Substitutions in a nanobody against RimM

The target was ribosome maturation factor RimM from Bacteroidota.

Target sequence: MNIEECFYLGYTSKLHGKQGELIAKLDVDNPEKYKKLESVLIRVHKQDNVLIPFFITNTQVLNNGTIKLKIDDVDSVDSAKELIGKELYLPLTQLPKLTGNKFYYHEVVGYKVVDEIKGELGIIKEVLDYPTQAIIEITHPSKKEILIPITDQVIKNVNREEQLIEVLAPEGLIDLYLD

Starting nanobody, numbered sequentially along the chain: QVQLVESGGGLVQAGGSLRLSCAASGRTFSTYRMGWFRQAPGKEREIVGAIIFLVGEIYYADSVRGRVTISRDYAQNTVYLQMNSLKPEDTAVYYCAAGLKYYERYSNAAERYDYWGQGTQVTVSS

Predicted structure:
């Protein structure tokens, strides 16, 4: 998996015990969220952007943002030593869910957009992340593209169960793109 | 690999303005954050401001709040730092930095930045 599709979880800091367990230092808000990890992506080579998946047979959340990991088929001190100081990642799809009208930009690609006045606008193609204003690019059924700003005044509701965003676009904006 | 080149530094009178530019080049993979840092003589490097692209958040340090603006030109892969109402205390080397890792936990620490520019000198005369 490419590193660009992942978020940084932490790194392996040291060995634990004699049977190939590793201690990892996590860089996350709530380490308990990761107490049942089944796999992790490891950056085996520092210059590689490709991450190697490893299966995990046991995890234990410890104090101070650390976790004890037993990696499948890593059963000796010698084999575990090769994995010390390695960066750990998870897919972006496993990020903790945001609530309310906050959302990750990658989360909403493919969502339907419905305007309170104009109705269905189409499907989110991408989020255009300008420094002063992020913009939702929507593919309308007519194949025209609609650009809607991401602001608190425009974004009215994010429905993750229906994969839908409700908006109230600035007056006249939608008509400009559909004409 | 990402390369960062700052420009727009120079000598300016107190109360004046400067716009710093940071041109990014290299691999086409996404950058998750860009930051501006500065280091005055005899002082530690400090954050000036940052933009975190995944959520569109912009941070400014309290020492510059209301006087600076960060903006980005996607077409030119360039980030700007507009500085207004400059004071002699703003004299420093200004560094652009880029972070390529997405982090769950929010932080503006320098450790979140993987690539650094060489810096551009800003001197504010009284």
């Amino acid at each position: 998996m490419n590193i660009e599709e992942c978020f940084y979880l932490g790194y392996t800091s040291k060995l634990h015990g004699k049977q190939g367990e590793l201690i990892a230092k996590l860089d996350v808000d709530n380490p308990e969220k990761y107490k049942k990890l089944e796999s992790v992506l490891i950056r085996v080579h520092k210059q590689d952007n490709v991450l190697i998946p490893f299966f995990i047979t046991n995890t234990q959340v410890l104090n101070n943002g650390t976790i004890k990991l037993k990696i499948d088929d890593v059963d000796s001190v010698d084999s575990a030593k090769e994995l010390i100081g390695k960066e750990l990642y998870l897919p972006l799809t496993q990020l903790p869910k945001l609530t309310g009208n906050k959302f990750y930009y990658h989360e909403v690609v493919g969502y339907k957009v419905v305007d309170e006045i104009k109705g269905e606008l189409g499907i989110i193609k991408e989020v255009l992340d300008y420094p002063t204003q992020a913009i939702i690019e929507i593919t309308h059924p007519s194949k025209k593209e609609i650009l809607i700003p991401i602001t608190d005044q425009v974004i009215k509701n994010v429905n993750r169960e229906e994969q839908l965003i409700e908006v109230l676009a600035p007056e006249g904006l939608i008509d400009l793109y559909l004409d | 690999q990402v390369q960062l080149v700052e420009s727009g530094g120079g000598l300016v009178q107190a109360g004046g303005s400067l716009r710093l530019s940071c041109a990014a080049s290299g691999r086409t993979f996404s950058t998750y954050r860009m930051g501006w840092f500065r280091q005055a003589p005899g002082k530690e490097r400090e954050i000036v401001g940052a933009i975190i692209f995944l959520v569109g958040e912009i941070y400014y340090a309290d020492s510059v709040r209301g006087r600076v603006t960060i903006s980005r030109d996607y077409a030119q892969n360039t980030v700007y730092l507009q500085m207004n109402s400059l004071k002699p205390e703003d004299t420093a080397v200004y560094y652009c930095a880029a972070g390529l890792k997405y982090y769950e936990r929010y932080s503006n620490a320098a450790e979140r930045y993987d690539y650094w520019g060489q810096g551009t000198q800003v001197t504010v005369s009284s």

Every structure and every effect on binding reported here came from computation, not from an experiment.

The first mutant combined F29Y, V55I and E104Y, and the verdict was greatly reduced predicted binding. In the starting nanobody, the current lead, Phe29 in CDR1 lay against target Glu4, and Val55 in CDR2 grazed target Tyr105. Glu104 in CDR3 contacted target Val28, Leu95 and Pro96 and hydrogen-bonded to target Tyr34 and the Asp29 backbone. A tyrosine may have been too bulky there, but the mutant could not be placed reliably.

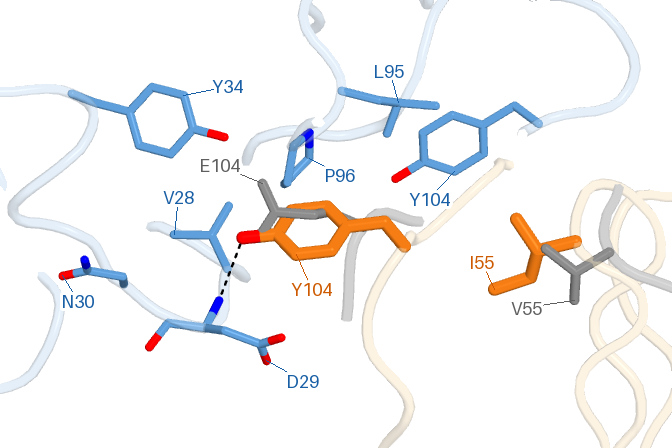
E104Y and V55I near target Val28, Asp29, Tyr34 and Tyr104, with old side chains gray, new ones orange and target residues blue. Dashes in these pictures mark polar contacts in a single prediction; only those that persist from model to model count as bonds in the text.

The F29N, F53H and V55S mutant was predicted to bind about as well as the current lead. Asn29 and, in CDR2, His53 made no lasting contact, while Ser55 still brushed target Tyr105. The nanobody shifted, and its Tyr102 gained a hydrogen bond to target His106. The three hydrophobic side chains seemed dispensable, although that bond may have offset a loss.

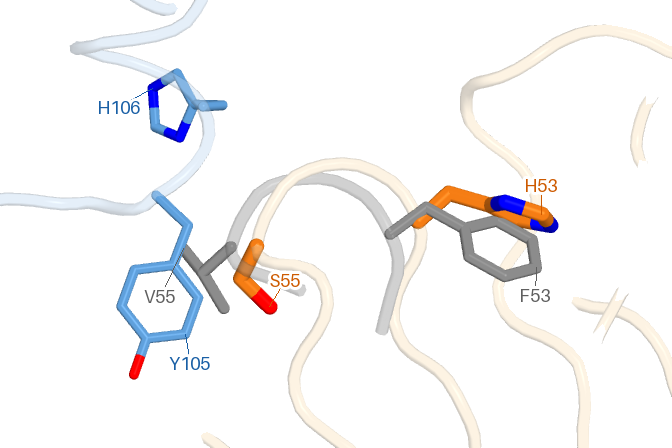
V55S and F53H near target Tyr105 and His106, with the old binder overlaid on the new pose.

Built from the current lead, the K101I and E111D mutant was the weaker binder in the model. Lys101 in CDR3 had rested on target Tyr8 and formed a salt bridge with target Glu87, which isoleucine cannot do. Glu111 had no steady contact. With no dependable pose, the cause remained open.

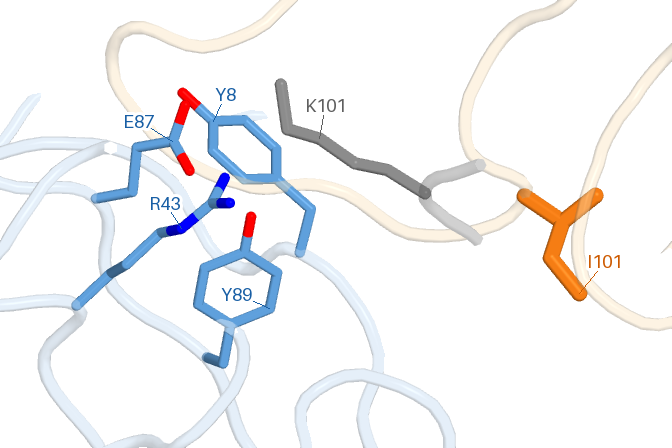
K101I overlaid on the earlier pose, near target Tyr8, Arg43, Glu87 and Tyr89.

R27S, Y103L and E104V together produced much looser predicted binding than the current lead. They removed the salt bridge from Arg27 in CDR1 to target Glu4, the Tyr103 ring that lay on target Tyr8, and the hydrogen-bonding group of Glu104. Any of these could have mattered, and the mutant's placement was uncertain.

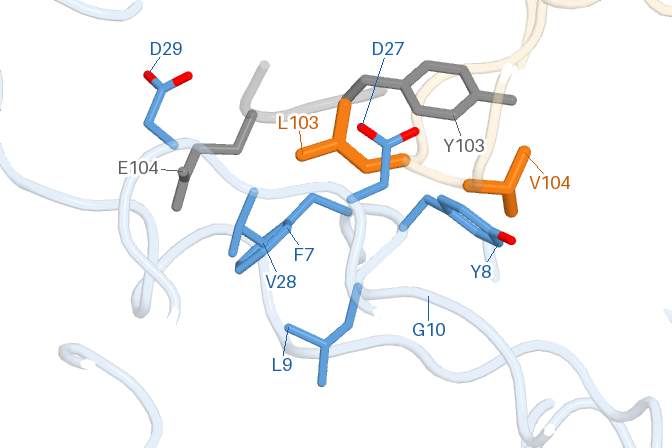
E104V and Y103L overlaid on the earlier pose, near target Phe7, Tyr8, Val28 and Asp29.

With F29S, V55N and K101I in place, the nanobody was predicted to fall far short of the current lead. Two hydrophobic side chains, beside target Glu4 and Tyr105, became polar, and the charge facing target Glu87 was again removed. No trustworthy pose emerged to separate these effects.

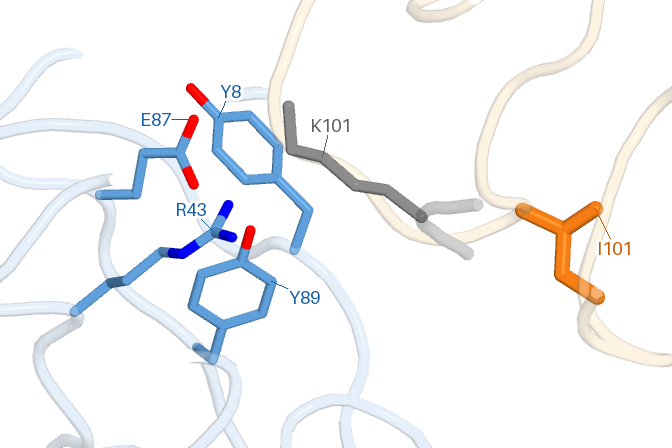
K101I superposed on the earlier pose beside target Tyr8, Glu87 and Tyr89.

Checked in silico, F53Y with L54A looked like a downgrade. Leu54 in CDR2 had lightly touched the target stretch from Phe103 to His106, whereas the shorter alanine reached only target Tyr104 and Tyr105. Tyr53 lost a faint contact with target Asp129, and binder Tyr32 lost its hydrogen bond to the backbone of target Glu4. These small losses may have added up.

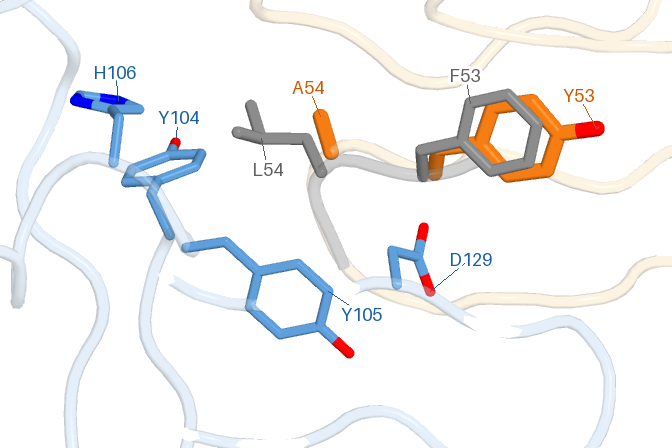
L54A and F53Y near target Tyr104, Tyr105, His106 and Asp129.

For F29I, F53P and Y102F, the computed verdict was reduced binding. Tyr102 in CDR3 had nestled among target Phe7, Leu92, Leu95 and Tyr104, with a backbone hydrogen bond to target Tyr8. Phe102 kept that bond and the first two contacts, but exchanged the other two for target Glu4. Ile29 and Pro53 made no steady contact, and the Tyr32 hydrogen bond disappeared. New contacts from binder Leu100 to target Ile3 and Glu4 apparently did not compensate.

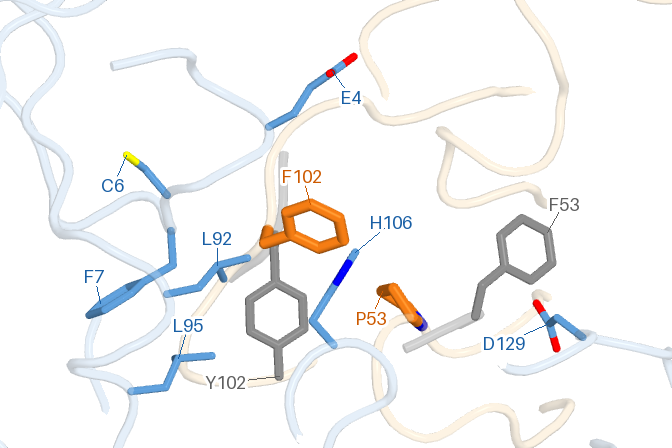
Y102F and F53P with target Glu4, Phe7, Leu92, Leu95 and His106.

Set against the current lead, the F29M, I51T and E104D mutant was predicted to bind far more weakly. Methionine replaced the ring beside target Glu4, and Ile51 in CDR2 had no stable contact to lose. Aspartate kept the negative charge near target Asp29 while offering less carbon surface to target Val28, Leu95 and Pro96. That was a plausible drawback, but the pose was too uncertain to confirm it.

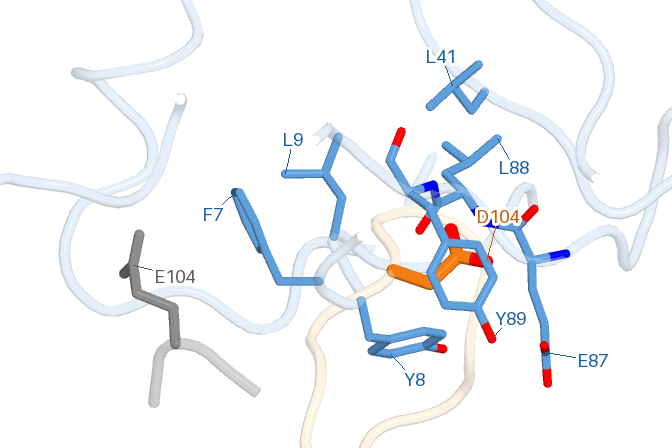
E104D overlaid on the earlier pose, with target Phe7, Tyr8, Glu87 and Tyr89.

The I51R, Y102Q and R105K mutant, also built from the current lead, was the weaker predicted binder. Arg51 put a charge at a noncontacting position, and Gln102 removed the ring from the target's hydrophobic patch. Arg105 in CDR3 had lain along target Asp27 to Asp29, forming a salt bridge with Asp27 and a hydrogen bond to the Val28 backbone. Lysine keeps the charge with fewer hydrogen-bond donors, although its contacts could not be modelled reliably.

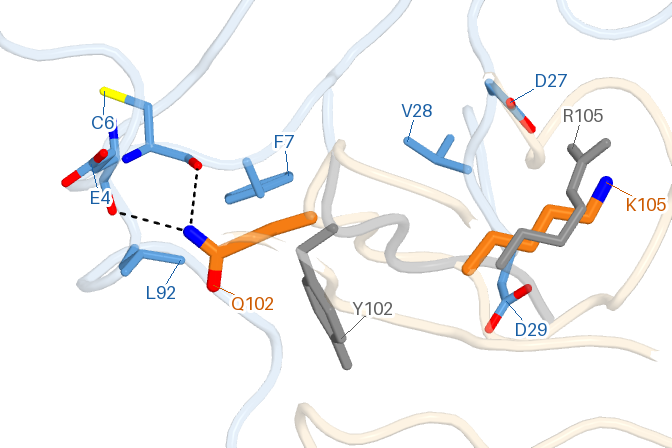
Y102Q and R105K near target Phe7, Asp27, Val28, Asp29 and Leu92.

R27F and Y32I in CDR1 produced predicted binding roughly equivalent to that of the current lead. Both polar links to target Glu4 vanished, neither new side chain engaged the target, and binder Tyr102 lost touch with target Leu95. The contacts did not explain why this cost so little.

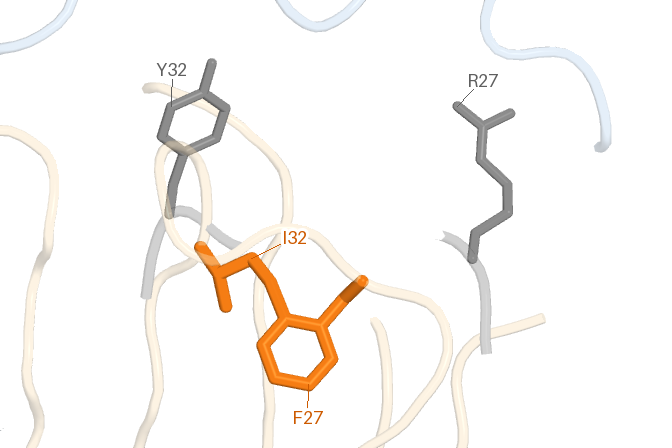
R27F and Y32I, with the old binder overlaid on the new pose and no target residue close enough to draw.

With S30K, L54K and K101R, the model appeared to match the current lead. Lys30 in CDR1 pressed more closely on target Glu4, and Lys54 made a backbone hydrogen bond with target Tyr105. Arg101 preserved the salt bridge to target Glu87 while moving from target Tyr8 to Tyr89. Elsewhere, binder Glu104 lost target Leu95 and framework Ser71 reached target Pro131, so gains and losses may have balanced.

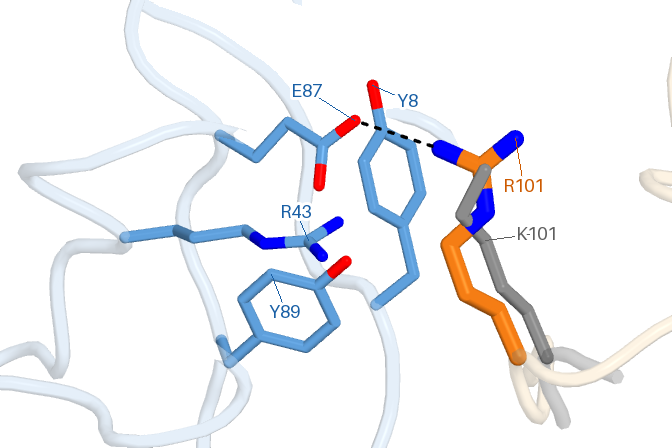
K101R near target Tyr8, Arg43, Glu87 and Tyr89.

In silico, G56A, Y102N and Y103F looked like a severe downgrade. Ala56 added a methyl group in CDR2 near target Tyr105, and Phe103 lacked only the hydroxyl of the ring on target Tyr8. Asn102, like glutamine before it, seemed poorly suited to target Phe7, Leu92 and Leu95, but no credible pose supported that inference.

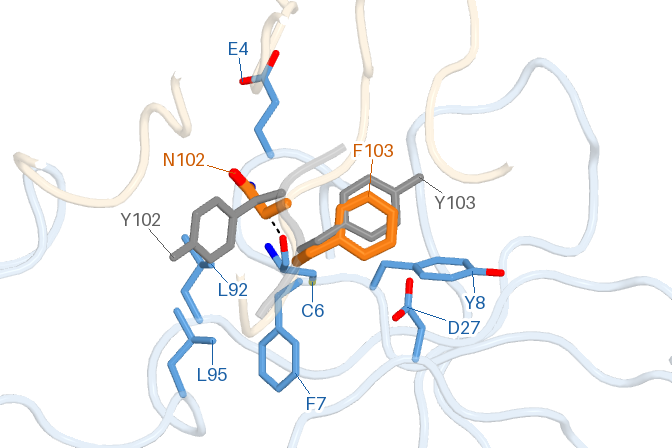
Y102N and Y103F near target Phe7, Tyr8, Leu92 and Leu95.

The verdict on Y103N with R105Y was sharply reduced predicted binding. One substitution took away the aromatic partner of target Tyr8, and the other removed the positive charge beside target Asp27 and Asp29. The mutant's position was uncertain, but the result suggested that at least one of these CDR3 residues mattered.

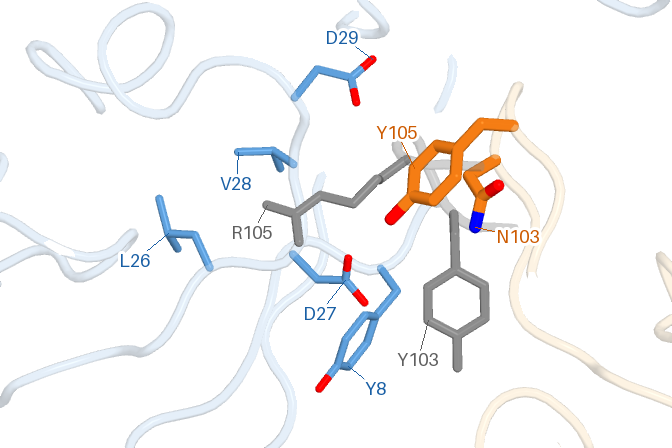
R105Y and Y103N overlaid on the earlier pose, near target Tyr8, Asp27, Val28 and Asp29.

The F29S, Y32K and K101I mutant was predicted to bind more tightly than the current lead. Ser29 made no steady contact, but Lys32 lay against target Glu4 and formed a salt bridge with it. In a shifted pose, Ile101 left target Tyr8 and Glu87 for the hydrophobic target Ile3, while Tyr102 lost target Leu95. F29S and K101I had fared badly alongside V55N, so the accompanying substitution mattered, whether Lys32 helped, Asn55 hurt, or both. This mutant became the current lead.

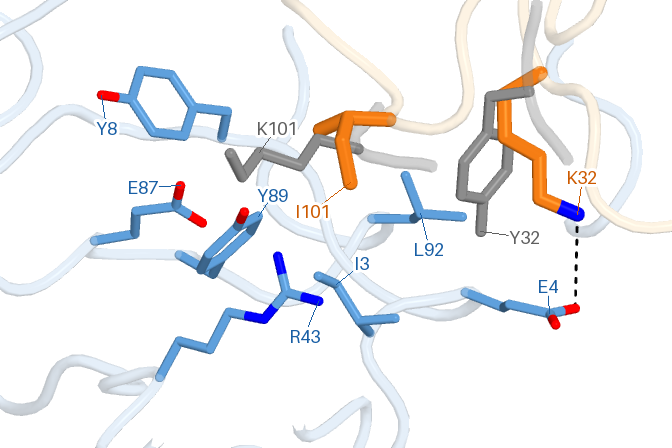
K101I and Y32K near target Ile3, Glu4, Tyr8 and Glu87.

Built on that lead, the mutant with R33S in CDR1 and I52L in CDR2 was the stronger predicted binder. Ser33, like the arginine, made no lasting contact, and Leu52 only skimmed target Asp129, so the effect was probably indirect. As the pose moved, Arg27 gained a salt bridge to target Glu4, Lys32 bonded to its backbone, and Ser71 met target Pro131. Binder Phe53, Tyr102 and Glu104 lost contacts with target Asp129, Leu92 and Phe7, respectively. Both substitutions were carried forward.

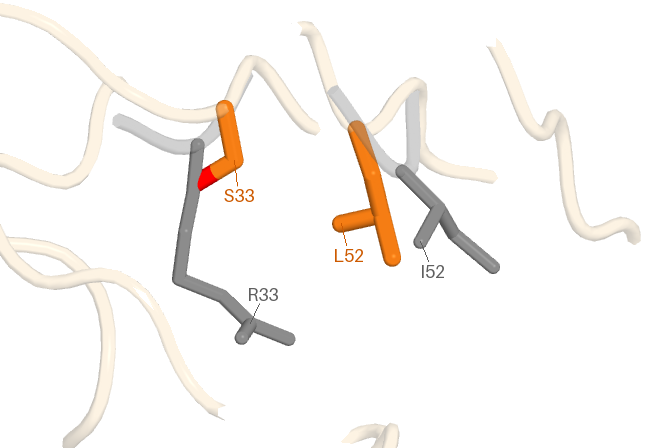
I52L and R33S, with the old binder overlaid on the new pose and no target residue near enough to show.

S30T with I58T produced looser predicted binding than the current lead. Ser30 had hydrogen-bonded to target Glu4, whereas the branched threonine hardly reached it, and the links from Arg27 and Lys32 to that glutamate also broke. Position 58 in CDR2 had no steady contact either way. Disruption around target Glu4 was the likeliest explanation, despite some added hydrophobic packing elsewhere. The lead was retained.

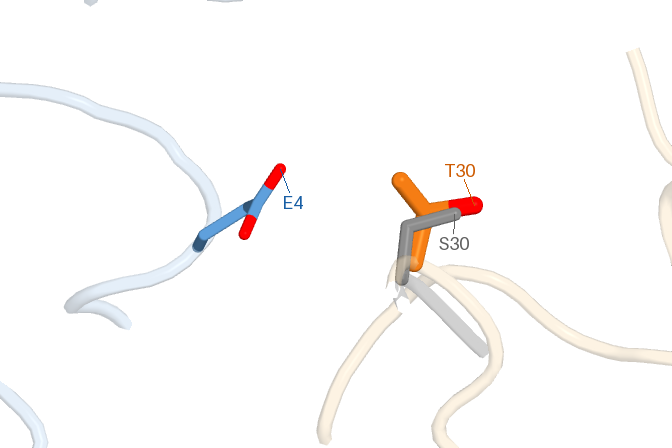
S30T beside target Glu4, with the old binder overlaid on the new pose.

With I58T, E104I and A110E, the nanobody was predicted to outbind the current lead. Glu104 had hydrogen-bonded to the backbone of target Asp29, but at the price of bringing two negative charges together. Ile104 removed that repulsion and fitted against target Phe7, Val28, Leu95 and Pro96. Neither Thr58 nor Glu110 in CDR3 made steady contact, which pointed to Ile104 without isolating it. Tyrosine and valine had fared poorly here in other combinations, so hydrophobicity alone was no guarantee. All three substitutions entered the current lead.

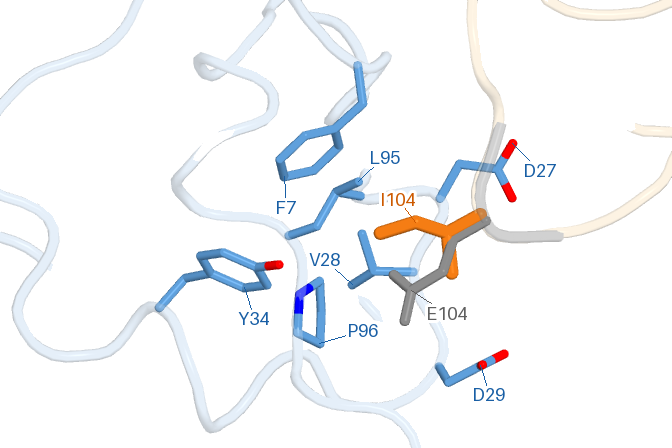
E104I among target Phe7, Val28, Asp29, Leu95 and Pro96.

Checked computationally, G56A with I104T looked like a major downgrade. Ala56 gained packing against target Tyr105, but the smaller, polar Thr104 kept only target Phe7 and lost Val28, Leu95 and Pro96. Underfilling that site probably hurt, although G56A had now appeared in two very poor mutants and could have contributed.

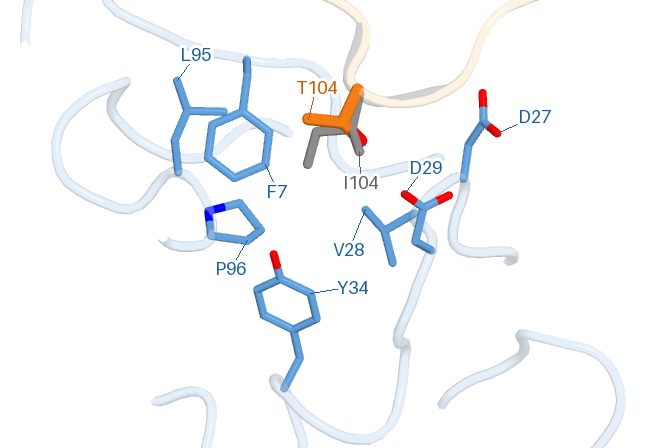
I104T near target Phe7, Val28, Leu95 and Pro96.

The best design overall carried F29S, Y32K, R33S, I52L, I58T, K101I, E104I and A110E. It was predicted to bind far better than the starting nanobody, with a confidently modelled interface.

Final sequence: QVQLVESGGGLVQAGGSLRLSCAASGRTSSTKSMGWFRQAPGKEREIVGAILFLVGETYYADSVRGRVTISRDYAQNTVYLQMNSLKPEDTAVYYCAAGLIYYIRYSNAEERYDYWGQGTQVTVSS

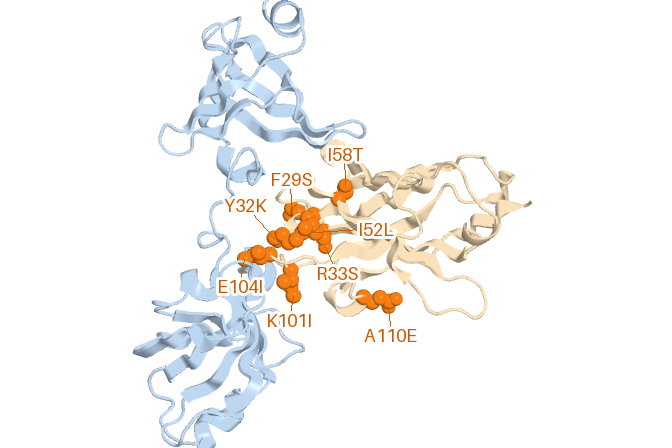
The final complex, with the target pale blue, the binder pale orange and side chains that differ from the start as orange spheres.

The predictions favored a CDR3 that covered the target's hydrophobic surface. Binder position 102 suited tyrosine, contacting target Phe7 and Leu95 and pairing its backbone with target Tyr8, on which binder Tyr103 rested. Position 104 suited isoleucine, filling the space among target Phe7, Val28, Leu95 and Pro96. In the right combination, position 101 also took isoleucine, against target Ile3 and Tyr89.

Around that core, the predictions favored positive charges and hydrogen-bond donors facing the target's acids: binder Arg27, Ser30 and Lys32 at Glu4, and Arg105 and Arg112 at Asp27. Binder Leu54, Val55 and Glu57 met target Tyr105, Tyr104 and Lys102, respectively, while framework Ser71, Asp73, Tyr74 and Tyr80 covered target Asp129 and Pro131.

The predictions argued against small polar residues at binder positions 102 to 104, and against replacing Arg105, enlarging Gly56 or putting threonine at position 30. Because every mutant combined substitutions, these preferences remained inferences, and their value could depend on the rest of the sequence.